# Fitting a nanobody to the helices and loop of DNAJC24

This site on DNAJC24 (isoform 5, from Catarrhini, possibly a single domain of it) poses a mixed chemical problem. Its helices display aliphatic and aromatic side chains among lysines and glutamines, next to a polar loop carrying both charges. A binder has to cover the greasy parts while finding partners for the polar groups it buries.

Target sequence: MMAVEQMPKKDWYSILGADPSANISDLKQKYQKLILMYHPDKQSTDVPAGTVEECVQKFIEIDQAWKILGNEETKREYDLQRCGS

Starting nanobody: QVQLVESGGGLVQAGGSLRLSCAASGFTDDANIMAWYRQAPGKEREWVAAITSEGDYTRYADSVKGRFTISRDNAKNTVYLQMNSLKPEDTAVYYCNVLIFDPSRGLYDYWGQGTQVTVSA

Here is the predicted structure of the unmutated complex.
């Protein structure tokens, strides 16, 4: 469990490319586009994906962000820890 | 029980068109991405196209871009693949796929049984 002062610089909102004020509907839209961009099976030349290893790492990060931000209770707990107050 | 039922496959001459449908039922989560895959004899299954839950974002494999169009009708829980300018190399079994993204269960998918598309020279 991460202490408030040790929270990573890159938070789960930034992983989804979202504003911290985003609601779950907005976060769902951002998550879906990122999943399609980095899904290992759905690659094409018109979307920058990097190496296979880089895509897999991005995909894992995006899924981790969704596990926290895609549920109201876990999102609320994260938001409280994030603010420190 | 999740069910995906593909239809619309068949035999068509090169340059022709087909429209595939996939009717989905049995899942309660509206948060899903639907996709088409295909598998030709002796080859690995390959992704063809995908569409987001609201239908507002689509992606295509390079081999079909400009010729195929994915769409969905959420009132009917159905995804479509309009295939134009068909080529013999498009011959394959086409599979419908739904990817459900549930924060507590993670990514989970289901597959249809497939529909055959055969494009004659």
């Amino acid at each position: 469990m991460m202490a408030v002062e040790q929270m990573p610089k890159k938070d789960w909102y930034s992983i989804l490319g979202a504003d911290p004020s985003a609601n779950i509907s907005d976060l769902k839209q951002k998550y879906q586009k990122l999943i399609l961009m980095y899904h290992p099976d759905k690659q094409s030349t018109d979307v920058p994906a990097g190496t296979v290893e880089e895509c897999v790492q991005k995909f894992i990060e995006i899924d981790q962000a969704w596990k926290i931000l895609g549920n109201e209770e876990t999102k609320r707990e994260y938001d409280l820890q994030r603010c420190g107050s | 029980q999740v069910q995906l039922v593909e239809s619309g496959g068949g035999l068509v001459q090169a340059g022709g068109s087909l429209r595939l449908s996939c009717a989905a039922s049995g899942f309660t989560d509206d948060a899903n991405i639907m996709a088409w895959y295909r598998q030709a004899p002796g080859k690995e299954r390959e992704w063809v196209a995908a569409i987001t839950s609201e239908g507002d974002y689509t992606r295509y494999a390079d081999s079909v871009k400009g010729r195929f169009t994915i769409s969905r009708d959420n009132a009917k829980n159905t995804v479509y693949l309009q295939m134009n300018s068909l080529k013999p190399e498009d011959t394959a079994v086409y599979y419908c796929n739904v990817l459900i993204f549930d924060p507590s269960r993670g990514l989970y998918d289901y597959w249809g049984q497939g529909t055959q598309v055969t494009v004659s020279a």

All structures and outcomes here come from computation, and none from experiment. Numbering runs sequentially along each chain, without an antibody scheme. Substitutions are always in the binder, and each mutant is compared with its parent, the best design up to that point.

## 1. I33S and L107V

This pair is predicted to be very harmful. In the parent, CDR1's I33 lies against target Q32 and L36, and CDR3's L107 against target F59. The mutant cannot be placed reliably. Both substitutions remove nonpolar surface, a plausible cause, but their shares are unknown.

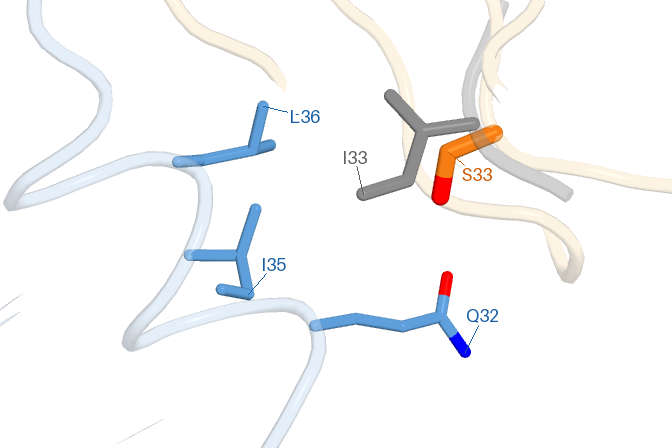
I33S overlaid on the parent's pose near target Q32, I35 and L36, with the old side chain gray, the new one orange and target residues blue. Here and below, any dashes link polar atoms that lie close in one sampled model; some don't hold up in repeat predictions, and the text doesn't count them.

## 2. T52S and L99I

Together these are predicted to diminish binding. CDR2's T52 rests on target Q32, whereas serine, a methyl group smaller, only grazes Q32 and L36. CDR3 position 99 stays marginal. Binder A50 also loses target L36 and binder F101 loses target W66, so looser packing may outweigh a new salt bridge from binder D56 to target K33.

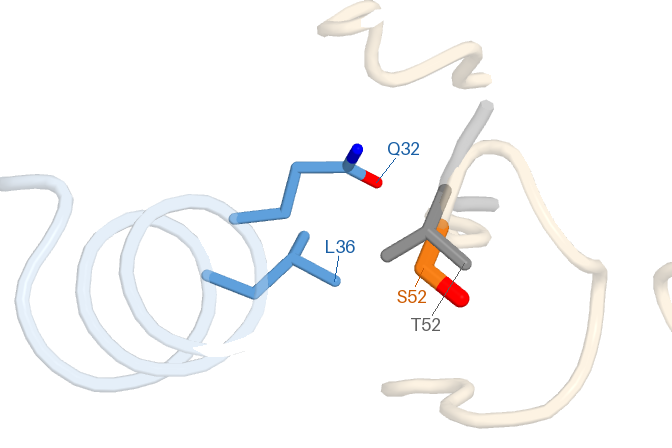
T52S beside target Q32 and L36.

## 3. I33W and S53T

The mutant is predicted to diminish binding sharply. Binder I33 normally covers target Q32 and L36, while S53 in CDR2 hydrogen-bonds to Q32 through both backbone and side chain. No dependable pose emerges. A bulky indole or an added methyl could each crowd this spot.

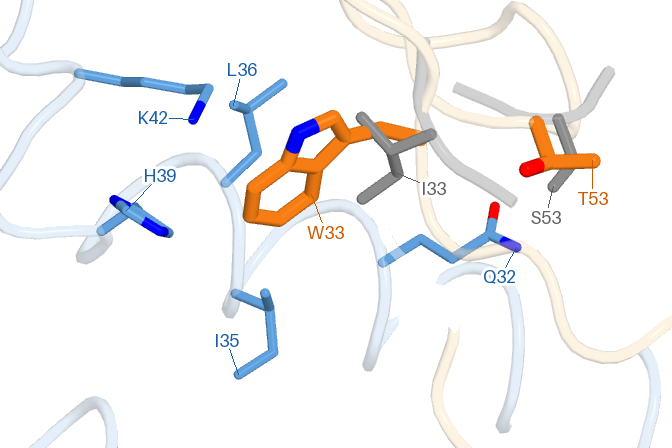
I33W and S53T with target Q32, I35, L36, H39 and K42.

## 4. A35Q and D102W

These substitutions are predicted to be harmful. Glutamine at CDR1 position 35 turns a faint contact with target K42 into a hydrogen bond, but binder A50 loses its packing there. In CDR3, D102 brushes target W66, while tryptophan finds no lasting partner, and neighboring F101 and P103 lose contacts. The new bond apparently cannot pay for the disruption.

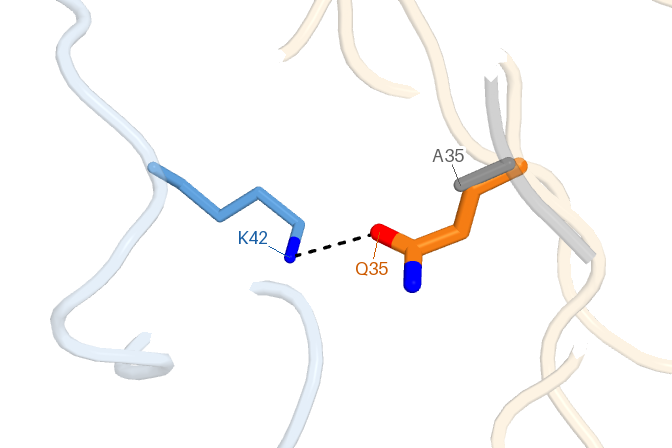
A35Q next to target K42.

## 5. Y57F and R59F

A large drop in binding is predicted for this CDR2 pair. Binder Y57 lies on target K33 and L36. Binder R59 hydrogen-bonds to the target's L36 and K42 backbone and to S44, and forms a salt bridge with D46. Phenylalanine can supply none of those polar interactions, which may be why no trustworthy pose results.

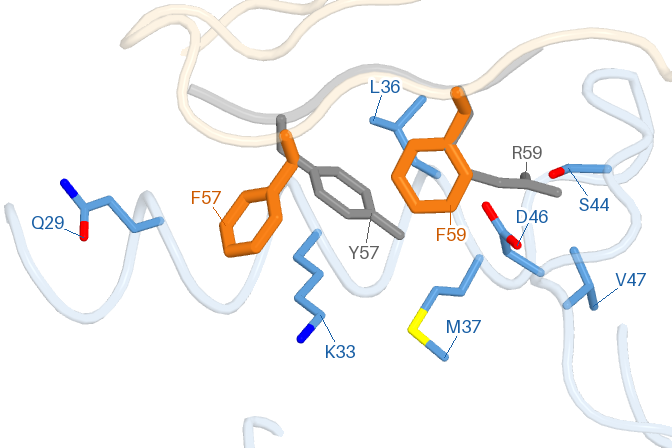
R59F and Y57F among target K33, L36, M37, S44, D46 and V47.

## 6. I33V and P103E

This combination is predicted to be harmless, with no real gain, so the parent stays. Valine keeps the binder's contacts with target Q32 and L36, suggesting that a smaller branched hydrocarbon suffices. In CDR3, P103 lies against target W66, K67, G70 and N71, and glutamate exchanges all that for a hydrogen bond to N71.

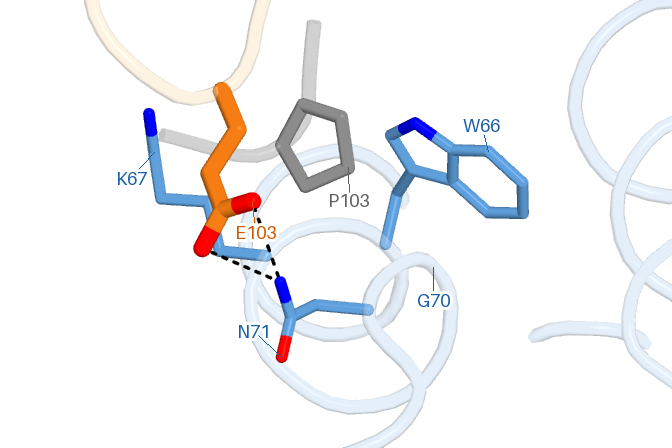
P103E near target W66, K67, G70 and N71.

## 7. F101L and P103E

Predicted binding is essentially unchanged, and the starting design remains the parent. Binder F101 reaches target K28, Y31, Q32 and W66, whereas leucine keeps only Y31 and Q32. Binder E103 this time leans on target W66 and G70. Neither the aromatic ring nor the proline seems essential.

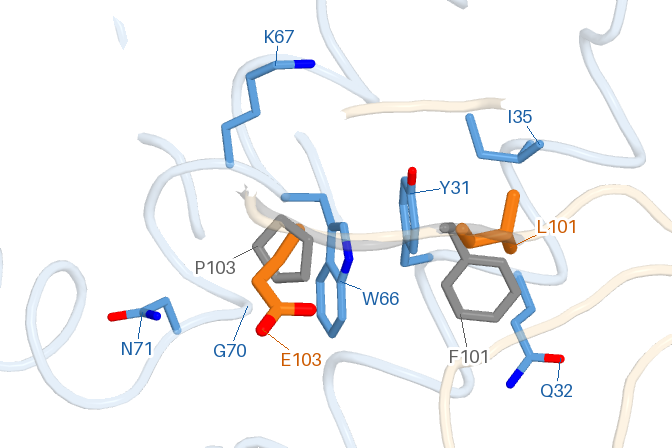
F101L and P103E with target Y31, Q32, W66 and G70.

## 8. T52I and P103T

The pair is predicted to boost binding, and both substitutions enter the parent. Isoleucine extends binder position 52 from target Q32 to K33 as well, while binder T103 has no persistent contact. CDR1 engages more: its D29 and N32 make backbone hydrogen bonds to target K28 and Q32 respectively, and its A31 meets target Y31. Either substitution could underlie that shift.

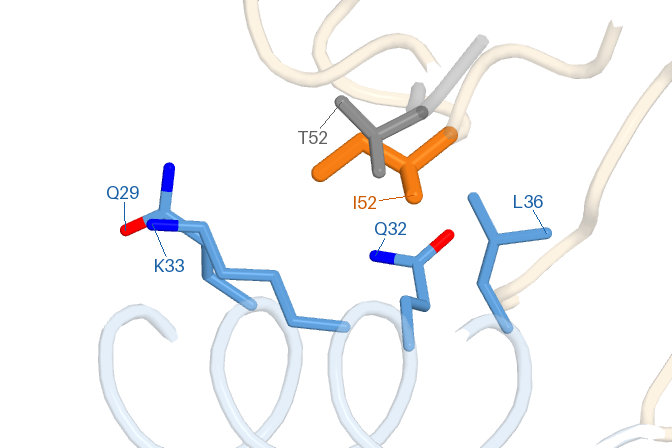
T52I beside target Q29, Q32, K33 and L36.

## 9. A50Q and F101Y

This mutant is predicted to be strongly harmful. The small A50 in CDR2 sits against target L36 and K42, and binder F101 now touches target Y31 and W66. With no reliable pose, the cause is open: glutamine may not fit alanine's space, or tyrosine may bury an unpartnered hydroxyl.

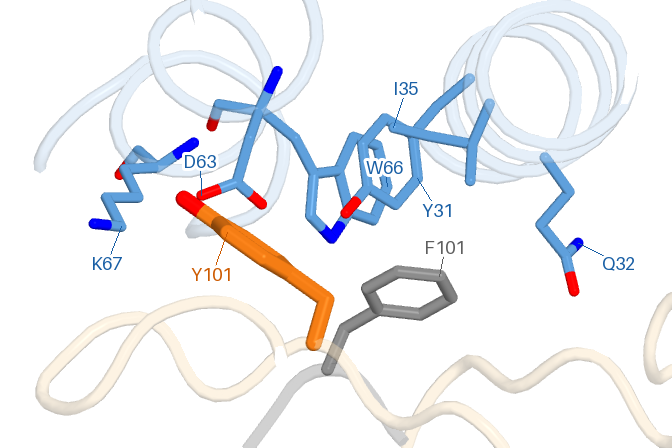
F101Y overlaid on the parent's pose near target Y31, Q32, D63 and W66.

## 10. A31N and F101L

These are predicted to be helpful, and both are carried forward. In CDR1, A31 only packs against target K28, Y31 and Q32, while asparagine keeps K28 and hydrogen-bonds to Q32. Binder D30 gains a salt bridge to K28 and a backbone bond to Q32, as some other bonds to those residues lapse. Binder L101 holds target Y31 but gives up W66. Better polar pairing in CDR1 is a plausible explanation, though neither substitution is tested alone.

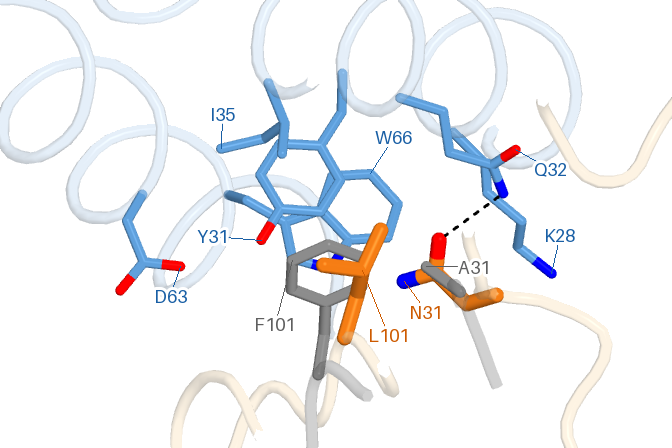
A31N and F101L with target K28, Y31, Q32 and W66.

## 11. I52T and T103D

Binding is predicted to get a boost, and this mutant becomes the parent. The restored binder T52 keeps target Q32 and lets go of K33, so isoleucine is evidently dispensable. Binder D103, like the threonine before it, has no stable partner. The gain may be indirect, since binder D102 now hydrogen-bonds to target W66, R59 pairs with target D46 and I33 meets target Q32.

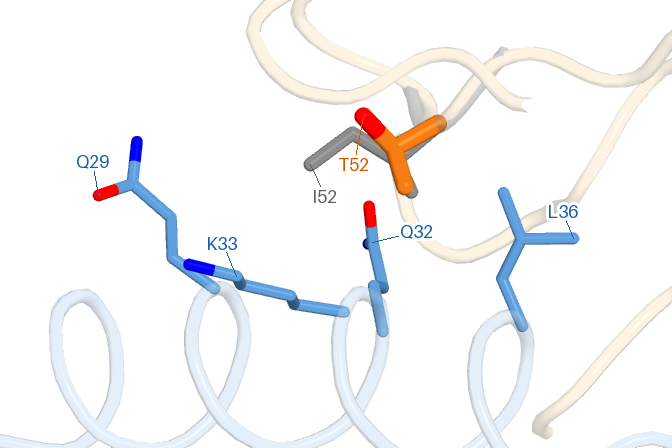
I52T beside target Q29, Q32, K33 and L36.

## 12. I51V and E54A

Both together are predicted to be harmless but no better, and are not kept. Before and after, CDR2 position 51 only skims target L36, and position 54 target Q29 and Q32. Such peripheral side chains seem to have little to lose from trimming.

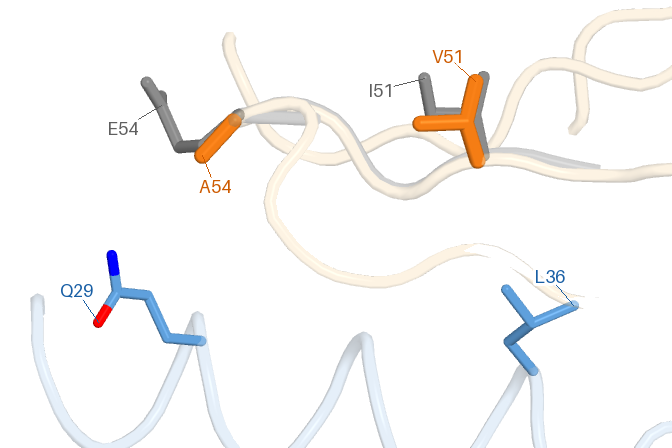
E54A and I51V near target Q29 and L36.

## 13. D30N and D102V

Removing these two charges is predicted to diminish binding. Binder N30 keeps the backbone bond to target Q32, but the salt bridge to target K28 becomes a neutral hydrogen bond. Valine at binder 102 cannot reproduce aspartate's hydrogen bond to target W66. Either loss could account for the result.

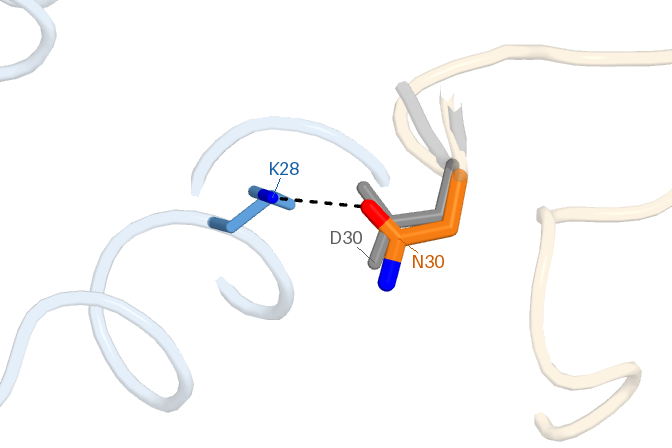
D30N facing target K28.

## 14. T52Y and S53L

The pair is predicted to be severely harmful. Binder T52 and S53 both meet target Q32, by packing and hydrogen bonding respectively. The mutant has no credible pose, perhaps because larger side chains crowd the helix and leucine lacks serine's hydroxyl.

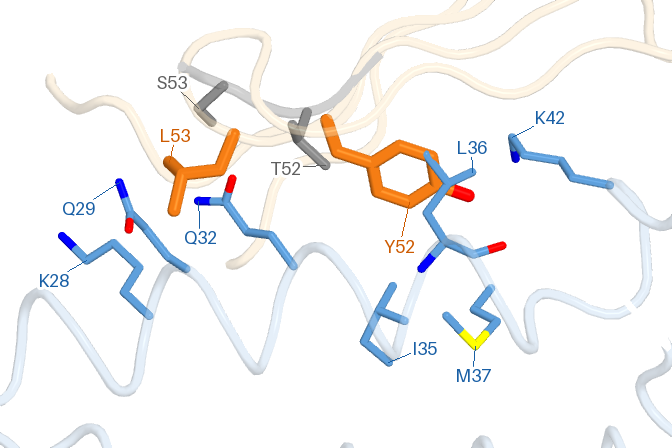
T52Y and S53L overlaid on the parent's pose near target K28, Q29, Q32 and L36.

## 15. S53K and L107N

This combination is predicted to be harmful. Binder K53 retains the backbone bond to target Q32 but loses the side-chain one, and binder D30's bond to Q32 goes too. Asparagine at binder 107 only hovers near target Y31, F59 and D63, where leucine lay firmly against F59. Both regions appear to loosen.

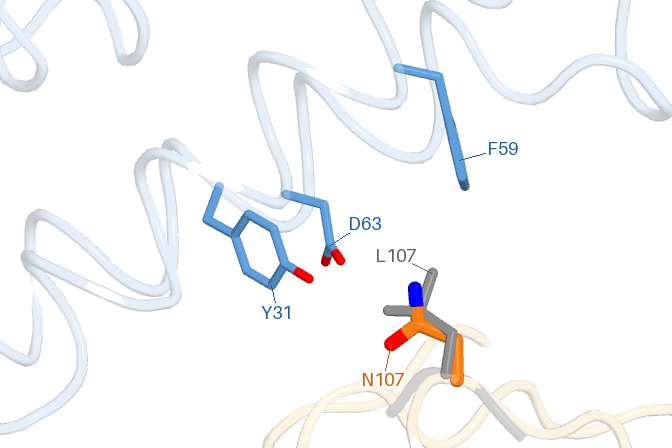
L107N near target Y31, F59 and D63.

## 16. L99D and L107Y

The substitutions are predicted to diminish binding. Binder L99 hardly reaches target H39, whereas aspartate hydrogen-bonds to it and forms a salt bridge with target K42. Binder Y107 still contacts target F59. The cost may lie in stripping water from the new charge, or in the lost bond between binder D102 and target W66.

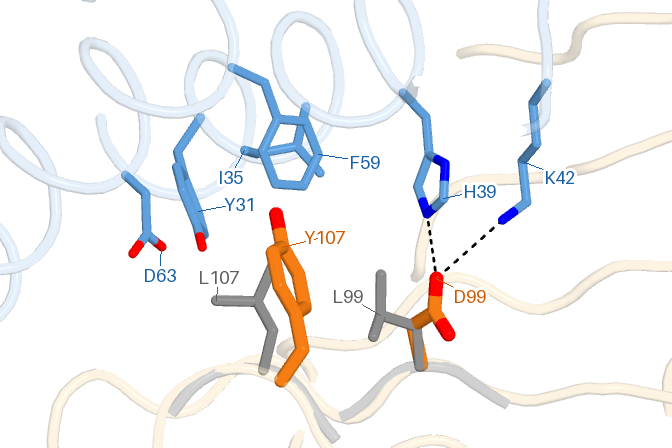
L107Y and L99D with target H39, K42, F59 and D63.

## 17. T52F and L107I

This mutant is predicted to be very harmful. The parent's T52 on target Q32 and L107 on target F59 give way to an uncertain pose. As in mutant 14, a ring at binder 52 may be too large, though isoleucine's branching near the backbone could also misfit at 107.

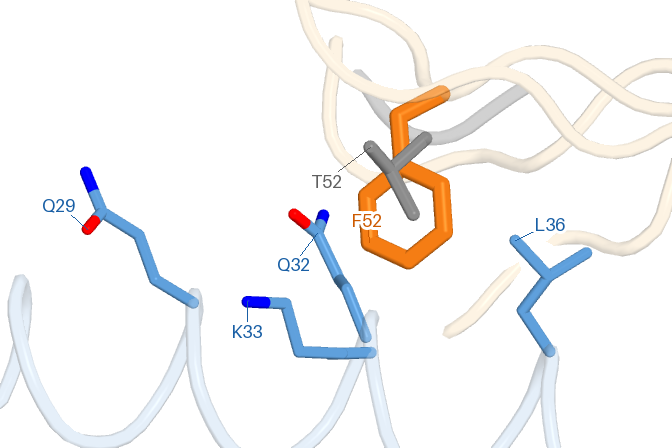
T52F beside target Q29, Q32, K33 and L36.

## 18. D102I and L107F

Here binding is predicted to diminish greatly. Isoleucine at binder 102 forfeits the hydrogen bond to target W66 and finds no replacement, and binder I33 loses target Q32. Binder F107 still lies against target F59. These modest changes do not fully explain so large a drop.

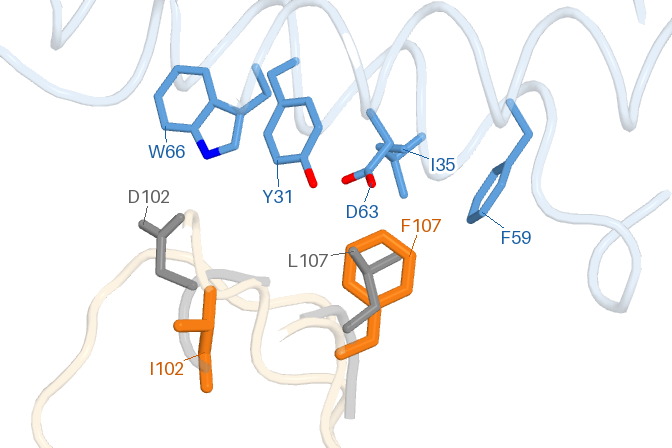
L107F and D102I with target Y31, F59, D63 and W66.

## 19. R59Y and L107R

The pair is predicted to be harmful. Tyrosine at binder 59 merely rests on target K42, giving up arginine's bonds to the target backbone, S44 and D46. Binder Y37 switches from target K42 to D41. Binder R107 keeps target F59 and adds a salt bridge to target D63, apparently too little to offset the lost network.

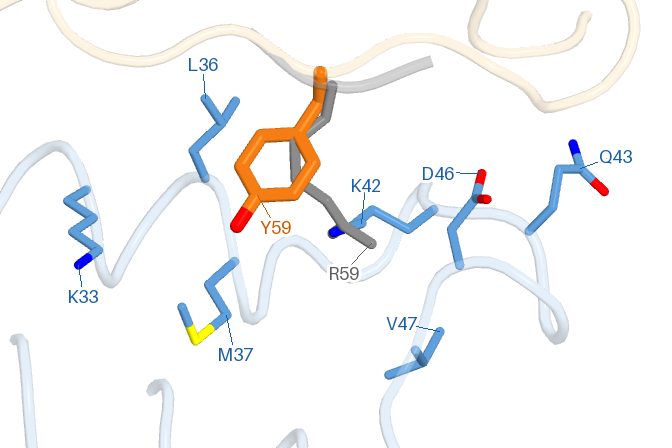
R59Y among target L36, M37, K42, D46 and V47.

## The best design

Mutant 11 is the best overall, with a confidently modelled interface and predicted binding far better than the start. Its net substitutions are A31N, F101L and P103D.

Final sequence: QVQLVESGGGLVQAGGSLRLSCAASGFTDDNNIMAWYRQAPGKEREWVAAITSEGDYTRYADSVKGRFTISRDNAKNTVYLQMNSLKPEDTAVYYCNVLILDDSRGLYDYWGQGTQVTVSA

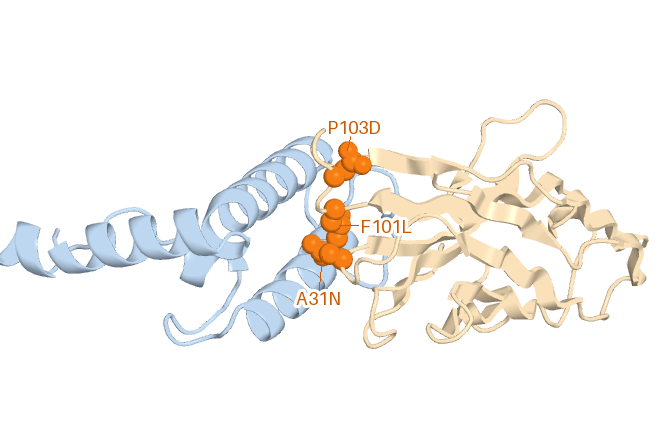
The final complex, with the target pale blue, the binder pale orange and side chains that differ from the start as orange spheres.

## What this target wants

Because substitutions come in pairs, preferences at single positions are inferences. Along the target's K28 to L36 helix, the predictions favor compact, well-matched side chains. Binder D30 pairs with K28, and binder N31 and S53 hydrogen-bond to Q32. Isoleucine or valine suits binder 33, threonine or isoleucine suits 52, and binder A50 and Y57 help cover L36.

At the target's loop, they favor keeping binder R59, which links backbone groups, S44 and D46. The framework contributes too, with binder Y37 and W47 against target K42, and binder Y60, D62 and K65 along target S44 to D46.

In CDR3, the favored set is L101 on target Y31, D102 bonded to target W66 and L107 on target F59, while position 103 needs no direct contact. Every mutant replacing L107 or D102 is predicted to be worse, though always alongside another substitution.

The predictions argue against aromatic rings at binder 52 or 59, anything larger than serine at 53, serine or tryptophan at 33, and hydrophobic residues at 102. They also caution against adding a hydrogen bond or salt bridge at the expense of contacts already in place.